# Fitting a nanobody to the strands and loops of a fatty-acid binding protein

The site posed a problem of mixed chemistry. Its strands offered isoleucine and tyrosine side chains among charged groups, and the neighbouring loops were crowded with acids and lysines. A binder had to cover the nonpolar surface while leaving those charges with partners or access to water.

The target was a cytosolic fatty-acid binding protein domain-containing protein from Trichinellida, possibly a single domain of it: MSAKFVGRYKLTSSENFEAFMKELVSIGVNFMLRKLAHAAIVTVEIIEEEDGYWTLKNDSPFRHLQVRFRLGEPVEETTPDGRRVMTTFTMDGDKLIQYQKATKSNEKDTIITRELRDDKLITTCRCEDVSCVRVLHRID

The starting binder was a 114-residue nanobody (VHH): QVQLVESGGGLVQAEGSLRLSCLVSGDTFSLAVLGWYRQAPGKQREFVARILTSGSTKYADSVRGRFTISKDNSKKTLYLQMGSLQPEDTAVYYCRLLYARSYWGQGTQVTVSS

Predicted complex (target, then binder):
Amino acid sequence: MSAKFVGRYKLTSSENFEAFMKELVSIGVNFMLRKLAHAAIVTVEIIEEEDGYWTLKNDSPFRHLQVRFRLGEPVEETTPDGRRVMTTFTMDGDKLIQYQKATKSNEKDTIITRELRDDKLITTCRCEDVSCVRVLHRID
Amino acid sequence: QVQLVESGGGLVQAEGSLRLSCLVSGDTFSLAVLGWYRQAPGKQREFVARILTSGSTKYADSVRGRFTISKDNSKKTLYLQMGSLQPEDTAVYYCRLLYARSYWGQGTQVTVSS
């Protein structure tokens, strides 16, 4: 995992996030709007730790979450939308892949892919065949 | 890392049948959305069918009722059963695996003669 990921990033664009959340969760319209507001990550920080560990911080206006990980090793996390999942981070070329395996039978897996292009952290979230793309710009 | 190898193409007469197979290497098969696309000479690659991780299927209108997509997770193999084939079905057929990104096979030729 390249040290080029290290830094802080702020959301600059988001496409198809509502459709992705609808595929992921089956709840009523009013609860969906709340879920969208709470799960909409606006800043990300990536920190290189020791012994091959990394920390990914995800912040929304209402939630501040982090996960400490080593590539290939499953770790439990709570997602911004409130699921408890078993997460494995891997690399596919220059892409950081976060696979979030559902722990409940009525929940779906999600795959989050992060790729650096210049000062942009291009983040793709996928549930089944529905994807959203969120672009974050490096701020330091 | 991920390799997809299609087989089962060939020459068949109109109204005939073929079964395509796509063998996938690696550990992402059961975690991925799988599909078939095709490309006729001089045309853009077009959607044929896909199967979700849940098993739910979707078909292009032009093949609905004639083609059946299926998979076998234990064999890491995706299938396309093609029936009532017409000359318009002549194309190179591609297997697609969608995990973190799309992975494509090299394609297998299907030719339907009148």

Numbering runs sequentially along each chain, without an antibody scheme. All structures and outcomes here were computed predictions, untested by experiment.

At the start, the binder's CDR2 faced target Glu128 and Asp129, while its CDR3 lay against target Asp92, Ile97, Ile111 and Arg126. CDR1 reached both that acidic loop and target Tyr99. Each round edited the binder's baseline, meaning the best design up to then.

## Round 1: p.Leu98Gln/p.Arg101Lys

For this variant, we'd expect binding to be far weaker than the baseline's. In CDR3, Leu98 had rested against target Arg126, and Arg101 had formed a salt bridge with target Asp92. Glutamine made the first position polar, while lysine kept the charge at the second. No reliable pose emerged, and the effects could not be separated.

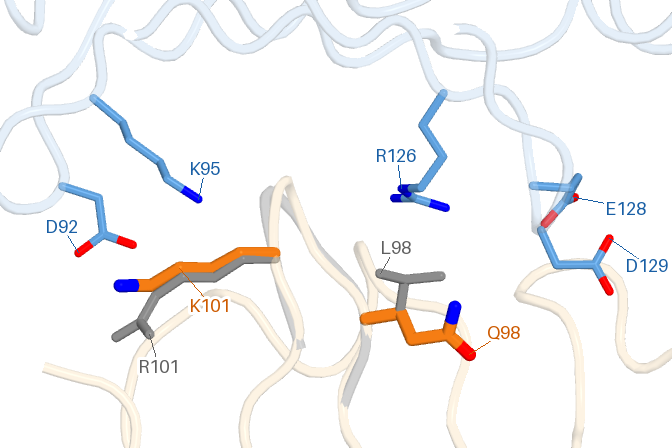
The p.Leu98Gln/p.Arg101Lys variant overlaid on the earlier pose near target Asp92 and Arg126, with old side chains gray, new ones orange and target residues blue. Each close-up shows one of several predicted models, with close polar atoms joined by dashes; the text follows the consensus of the predictions, so the two can differ.

## Round 2: p.Leu31Ser

This CDR1 edit likely made a much poorer binder than the baseline. Leu31 had lain against target Tyr99, and with serine the complex could not be placed with confidence. A polar hydroxyl may have been ill-suited to a position that covered an aromatic side chain.

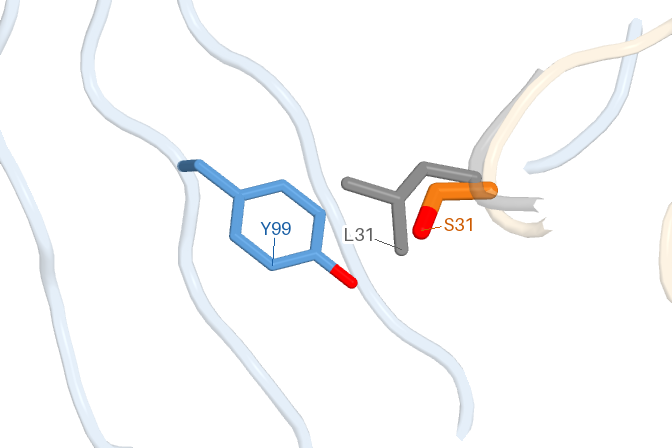
The p.Leu31Ser variant overlaid on the earlier pose beside target Tyr99.

## Round 3: p.Thr53Phe/p.Leu98Glu

Had this pair been adopted, the target would be held far more weakly, by prediction. Thr53 in CDR2 had nestled against target Glu128, hydrogen bonding through both backbone and side chain. Phenylalanine lacked its hydroxyl, and glutamate replaced the nonpolar contact with target Arg126. Opposite charges might have attracted there, but no dependable pose resulted.

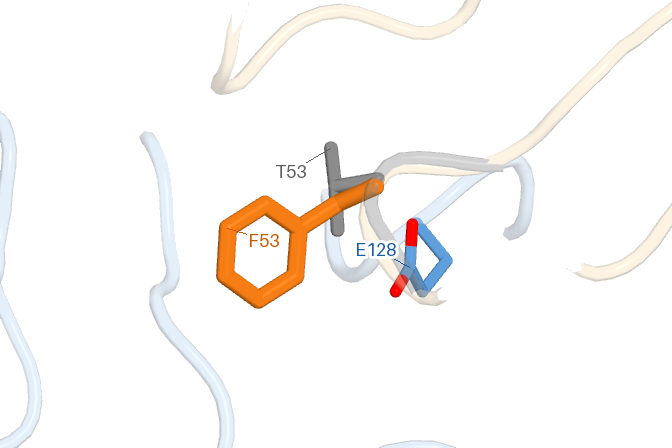
The p.Thr53Phe edit overlaid on the earlier pose beside target Glu128.

## Round 4: p.Leu52Ile

With this edit, we'd expect much weaker binding than the baseline's. Leu52 in CDR2 had sat against target Glu128 and Asp129, and its isomer left the pose uncertain. Isoleucine is similarly hydrophobic but branches next to the backbone, which suggested that shape mattered here.

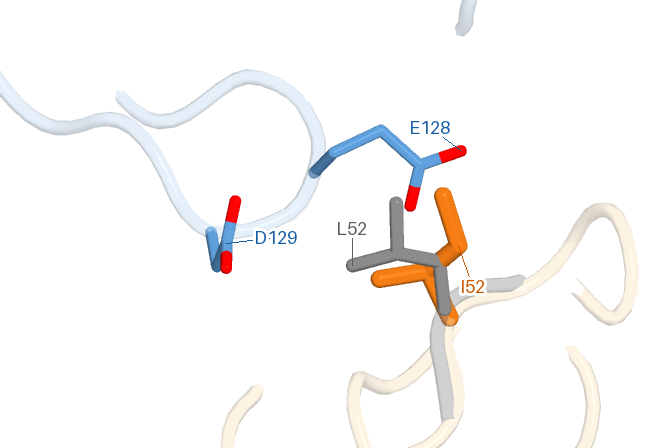
The p.Leu52Ile variant overlaid on the earlier pose near target Glu128 and Asp129.

## Round 5: p.Leu52Asp/p.Ala100Ser

These edits likely gave a far poorer binder than the baseline. Aspartate put a negative charge where leucine had met target Glu128 and Asp129. In CDR3, serine added a hydroxyl where Ala100 had touched target Ile97. Charge repulsion and a spoiled nonpolar contact were both plausible, but there was no trustworthy pose to inspect.

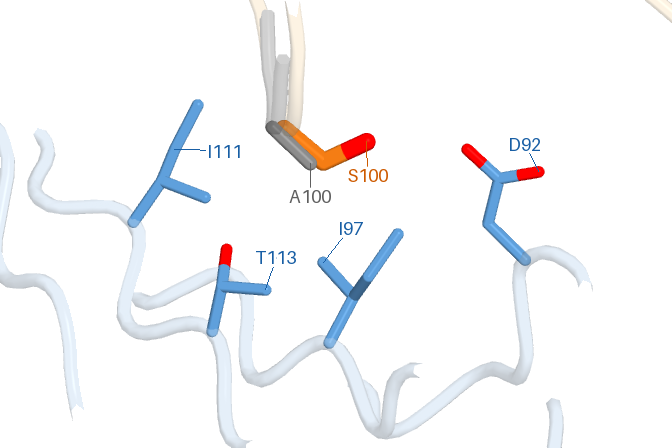
The p.Ala100Ser edit overlaid on the earlier pose near target Ile97, Ile111 and Thr113.

## Round 6: p.Thr53Lys/p.Tyr103Gln

With these edits adopted, the predicted hold on the target would be much weaker. Lysine offered a charge complementary to target Glu128 but gave up threonine's compact hydrogen-bonding shape. Glutamine replaced the CDR3 tyrosine that had hydrogen bonded to target Asp92. The variant had no convincing pose, and either edit could have been responsible.

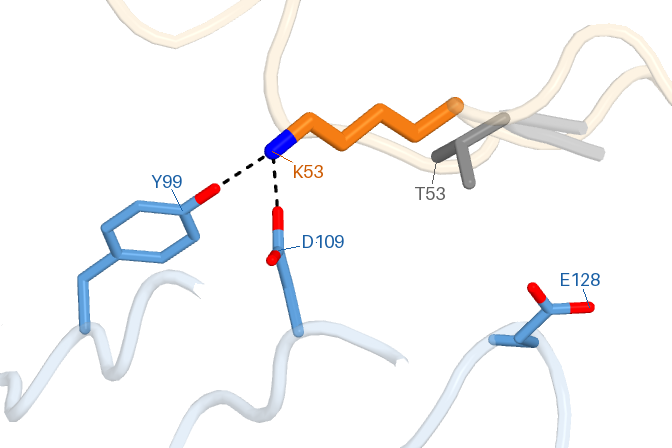
The p.Thr53Lys edit with target Tyr99, Asp109 and Glu128.

## Round 7: p.Val33Ala/p.Leu98Ser

For this pair, we'd expect binding to fall far below the baseline's. Val33 in CDR1 had leaned on target Glu128 and Asp129, and Leu98 on target Arg126. Both replacements were smaller, and the binder's placement became uncertain. Charged side chains also offer carbon atoms to pack against, and losing that contact may have been costly.

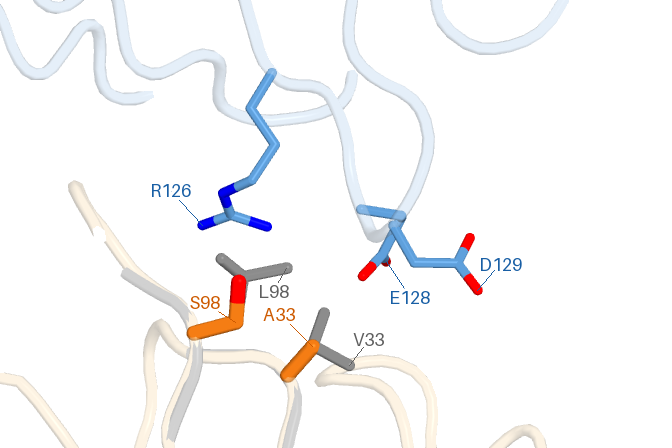
The p.Val33Ala/p.Leu98Ser variant overlaid on the earlier pose near target Arg126, Glu128 and Asp129.

## Round 8: p.Leu52His/p.Tyr99Ile

This combination was likely a much poorer binder than the baseline. Histidine brought a polar ring to the leucine position beside target Glu128 and Asp129. Isoleucine replaced the binder's Tyr99 in CDR3, which had contacted target Ile111 and made a backbone hydrogen bond to target Arg126. Without a reliable pose, neither change of shape could be singled out.

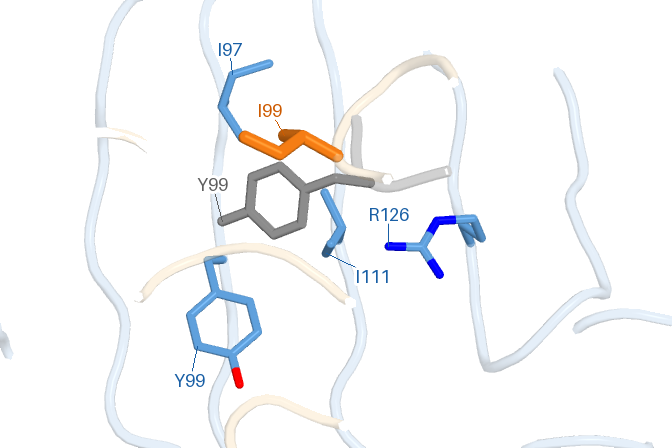
The p.Tyr99Ile edit with target Ile97, Tyr99, Ile111 and Arg126.

## Round 9: p.Leu52Met

With this edit adopted, the target was predicted to be held more tightly. Methionine lay against target Glu128 and Asp129, as leucine had. Nearby, binder Arg50 gained packing against Asp129, Ser54 gained a backbone hydrogen bond to Glu128, and Lys58 gained a salt bridge with Asp129. A flexible, unbranched side chain may have let CDR2 settle better against the acidic loop. This variant became the baseline.

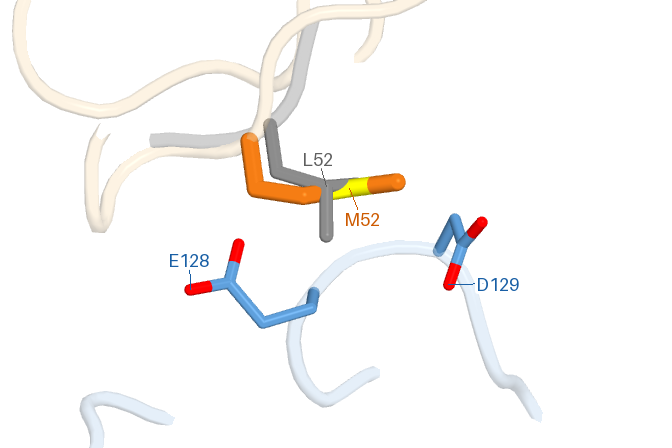
The p.Leu52Met edit with target Glu128 and Asp129.

## Round 10: p.Leu31Ile/p.Arg50His

For this variant, we'd expect weaker binding than the baseline's. Ile31 preserved the contact with target Tyr99. In CDR2, His50 still touched target Asp129, but a hydrogen bond replaced arginine's salt bridge. Since histidine is mostly neutral, the lost charge pairing was a reasonable suspect, though the edits were not tested apart.

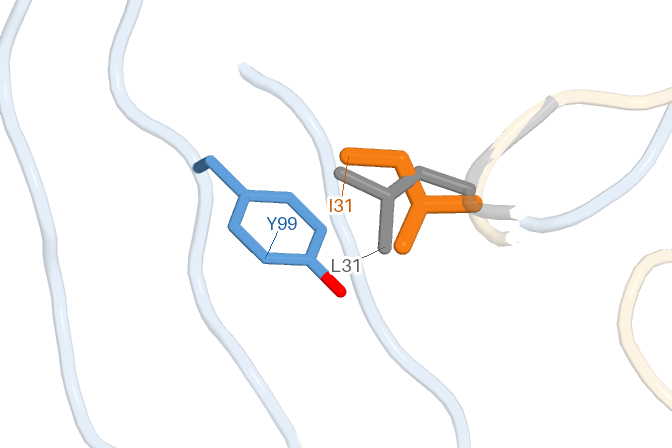
The p.Leu31Ile edit beside target Tyr99.

## Round 11: p.Leu98Ile/p.Tyr99Ser

This pair likely made a poorer binder than the baseline. Ile98 still met target Arg126, and Ser99 kept the backbone hydrogen bond to it. However, serine lost the ring's contacts with target Tyr99 and Ile111, and binder Leu31 also came away from target Tyr99. Reduced cover of that hydrophobic patch could explain the decline.

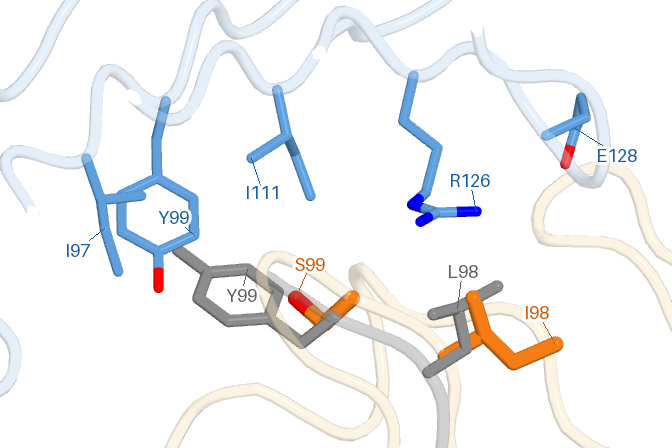
The p.Leu98Ile/p.Tyr99Ser edits with target Ile97, Tyr99, Ile111 and Arg126.

## Round 12: p.Leu98Asp/p.Tyr99Phe

Had these edits been adopted, the modelled hold on the target would be weaker. Despite its opposite charge, Asp98 only grazed target Arg126, where leucine had packed. Phe99 covered target Tyr99 and Ile111 and reached Ile97, but the backbone hydrogen bond to Arg126 disappeared. New hydrogen bonds, from binder Ser54 to target Glu128 and from binder Arg101 to the backbone of target Asp92, apparently did not compensate.

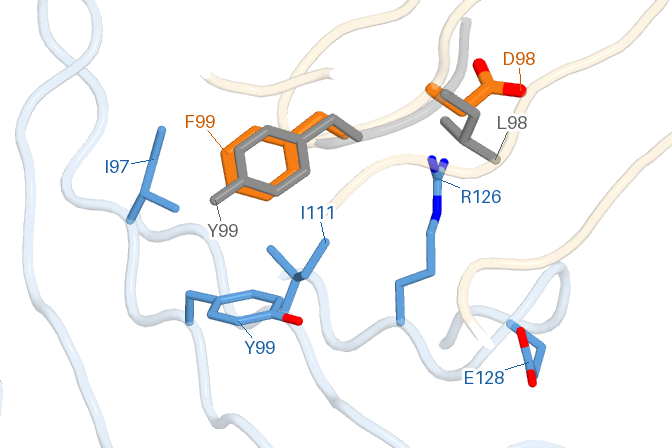
The p.Leu98Asp/p.Tyr99Phe edits with target Ile97, Tyr99, Ile111 and Arg126.

## Round 13: p.Thr53Tyr/p.Ala100Phe

Here we'd expect binding to be far weaker than the baseline's. Large rings replaced Thr53, which had hydrogen bonded to target Glu128, and Ala100, which had touched target Ile97. No credible pose was found. Either position may have lacked room for an aromatic side chain.

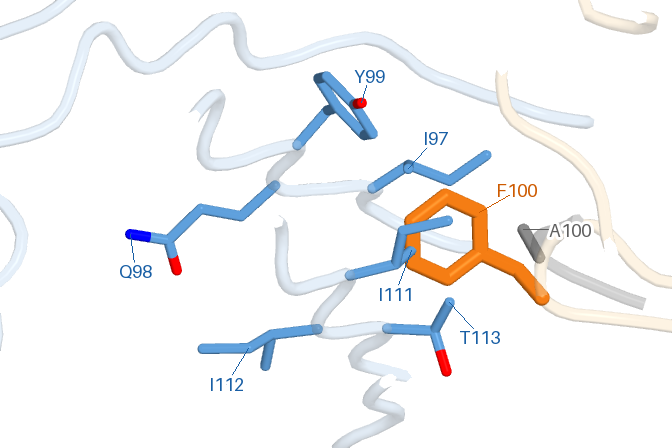
The p.Ala100Phe edit overlaid on the earlier pose near target Ile97, Tyr99, Ile111 and Thr113.

## Round 14: p.Leu31Ala/p.Ser54Lys

These edits likely produced a better binder than the baseline, and both were carried forward. Ala31 still met target Tyr99, so the serine result in round 2 probably reflected polarity more than size. Lys54 in CDR2 kept the backbone hydrogen bond to target Glu128, lay along target Lys108 and hydrogen bonded to the backbone of target Glu107. Binder Thr53 also regained its packing against Glu128. Lysine's reach plausibly helped, although its share was not isolated.

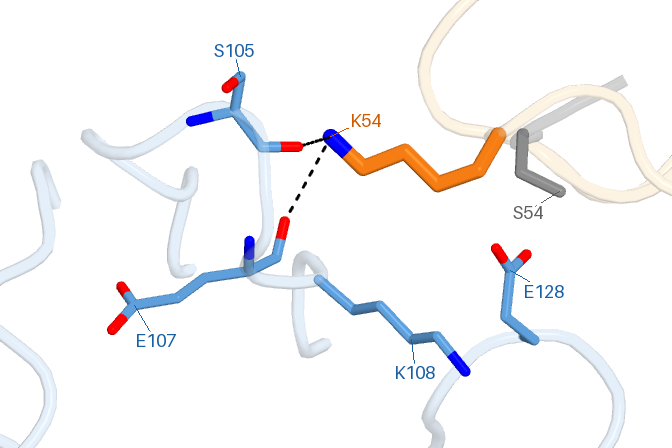
The p.Ser54Lys edit with target Ser105, Glu107, Lys108 and Glu128.

## Round 15: p.Thr53Asn

With this edit adopted, the target would be expected to be held far more weakly. Asparagine could still donate hydrogen bonds, yet threonine's close fit with target Glu128 gave way to an uncertain pose. This single edit suggested that polarity was not enough, and that the position needed threonine's particular arrangement of hydroxyl and methyl.

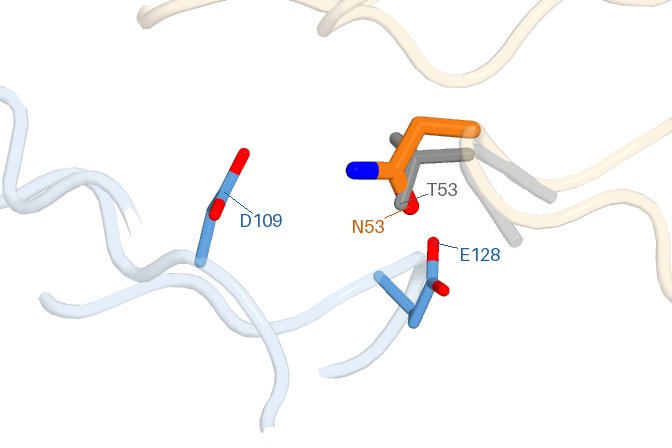
The p.Thr53Asn variant overlaid on the earlier pose near target Asp109 and Glu128.

## Round 16: p.Arg50Lys/p.Arg101Thr

For this variant, we'd expect stronger binding than the baseline's, and it became the new baseline. Lys50 kept the salt bridge with target Asp129, though arginine's packing there was absent. Arg101 had by then only brushed target Asp92, and Thr101 similarly skimmed target Lys95. Retaining the salt bridge fitted the suspicion from round 10, but the contacts did not explain the gain.

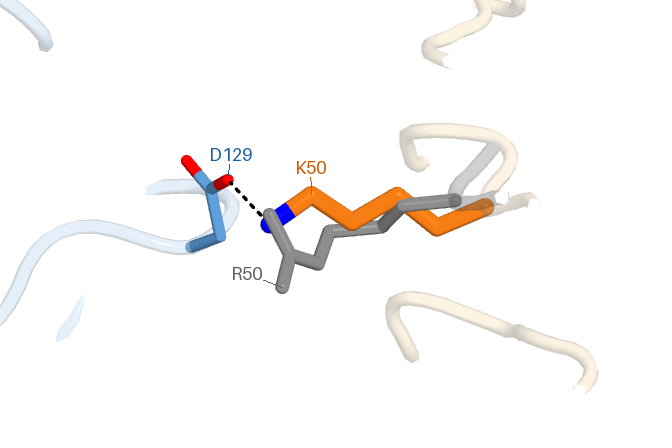
The p.Arg50Lys edit beside target Asp129.

## Round 17: p.Ala32Ser/p.Met52Leu

This pair likely made a better binder than the baseline, and it was kept. Ser32 in CDR1 made only glancing contact with target Arg126, as alanine had. The restored Leu52 lay against target Glu128 and Asp129, just like methionine. These contacts gave no reason for the improvement, but methionine was evidently dispensable in this background.

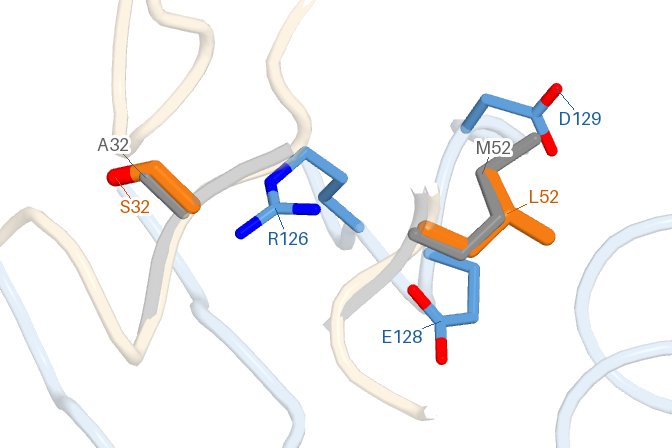
The p.Ala32Ser/p.Met52Leu edits with target Arg126, Glu128 and Asp129.

## The resulting design

The best design overall came from round 17 and carried p.Leu31Ala/p.Ala32Ser/p.Arg50Lys/p.Ser54Lys/p.Arg101Thr relative to the start. It was predicted to bind far better than the starting nanobody, with a confidently modelled interface.

Its sequence was: QVQLVESGGGLVQAEGSLRLSCLVSGDTFSASVLGWYRQAPGKQREFVAKILTKGSTKYADSVRGRFTISKDNSKKTLYLQMGSLQPEDTAVYYCRLLYATSYWGQGTQVTVSS

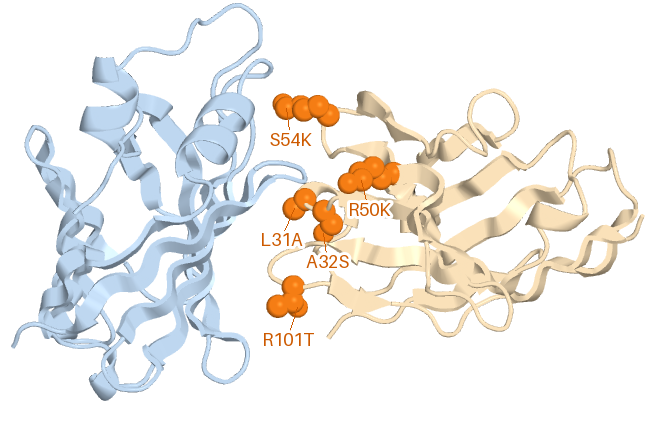
The whole final complex, with the target pale blue, the binder pale orange and side chains that differ from the start as orange spheres.

## What this target wants from a binder

At target Glu128 and Asp129, the predictions favored close packing combined with positive charge. Binder Val33 and Leu52 supplied nonpolar contact, with methionine also suitable at 52, while Lys50 and Lys58 formed salt bridges with Asp129. Thr53 hydrogen bonded to Glu128, and every variant replacing it fared far worse. Lys54 extended the interface to target Lys108 and the backbone of target Ser105 and Glu107.

On the strands, the predictions favored nonpolar cover for target Ile97, Tyr99 and Ile111, provided by the binder's aromatic Tyr99 and small Ala31 and Ala100. Target Arg126 took packing from binder Leu98 and hydrogen bonds from the backbone at binder positions 31 and 99. The starting contacts with target Asp92 were not needed in the final model.

The clearest edits to avoid, each predicted to weaken binding on its own, were serine at binder position 31, isoleucine at 52 and asparagine at 53. Paired edits argued less firmly against losing the charge at 50, shrinking Val33, or replacing the binder's Leu98, Tyr99 or Ala100.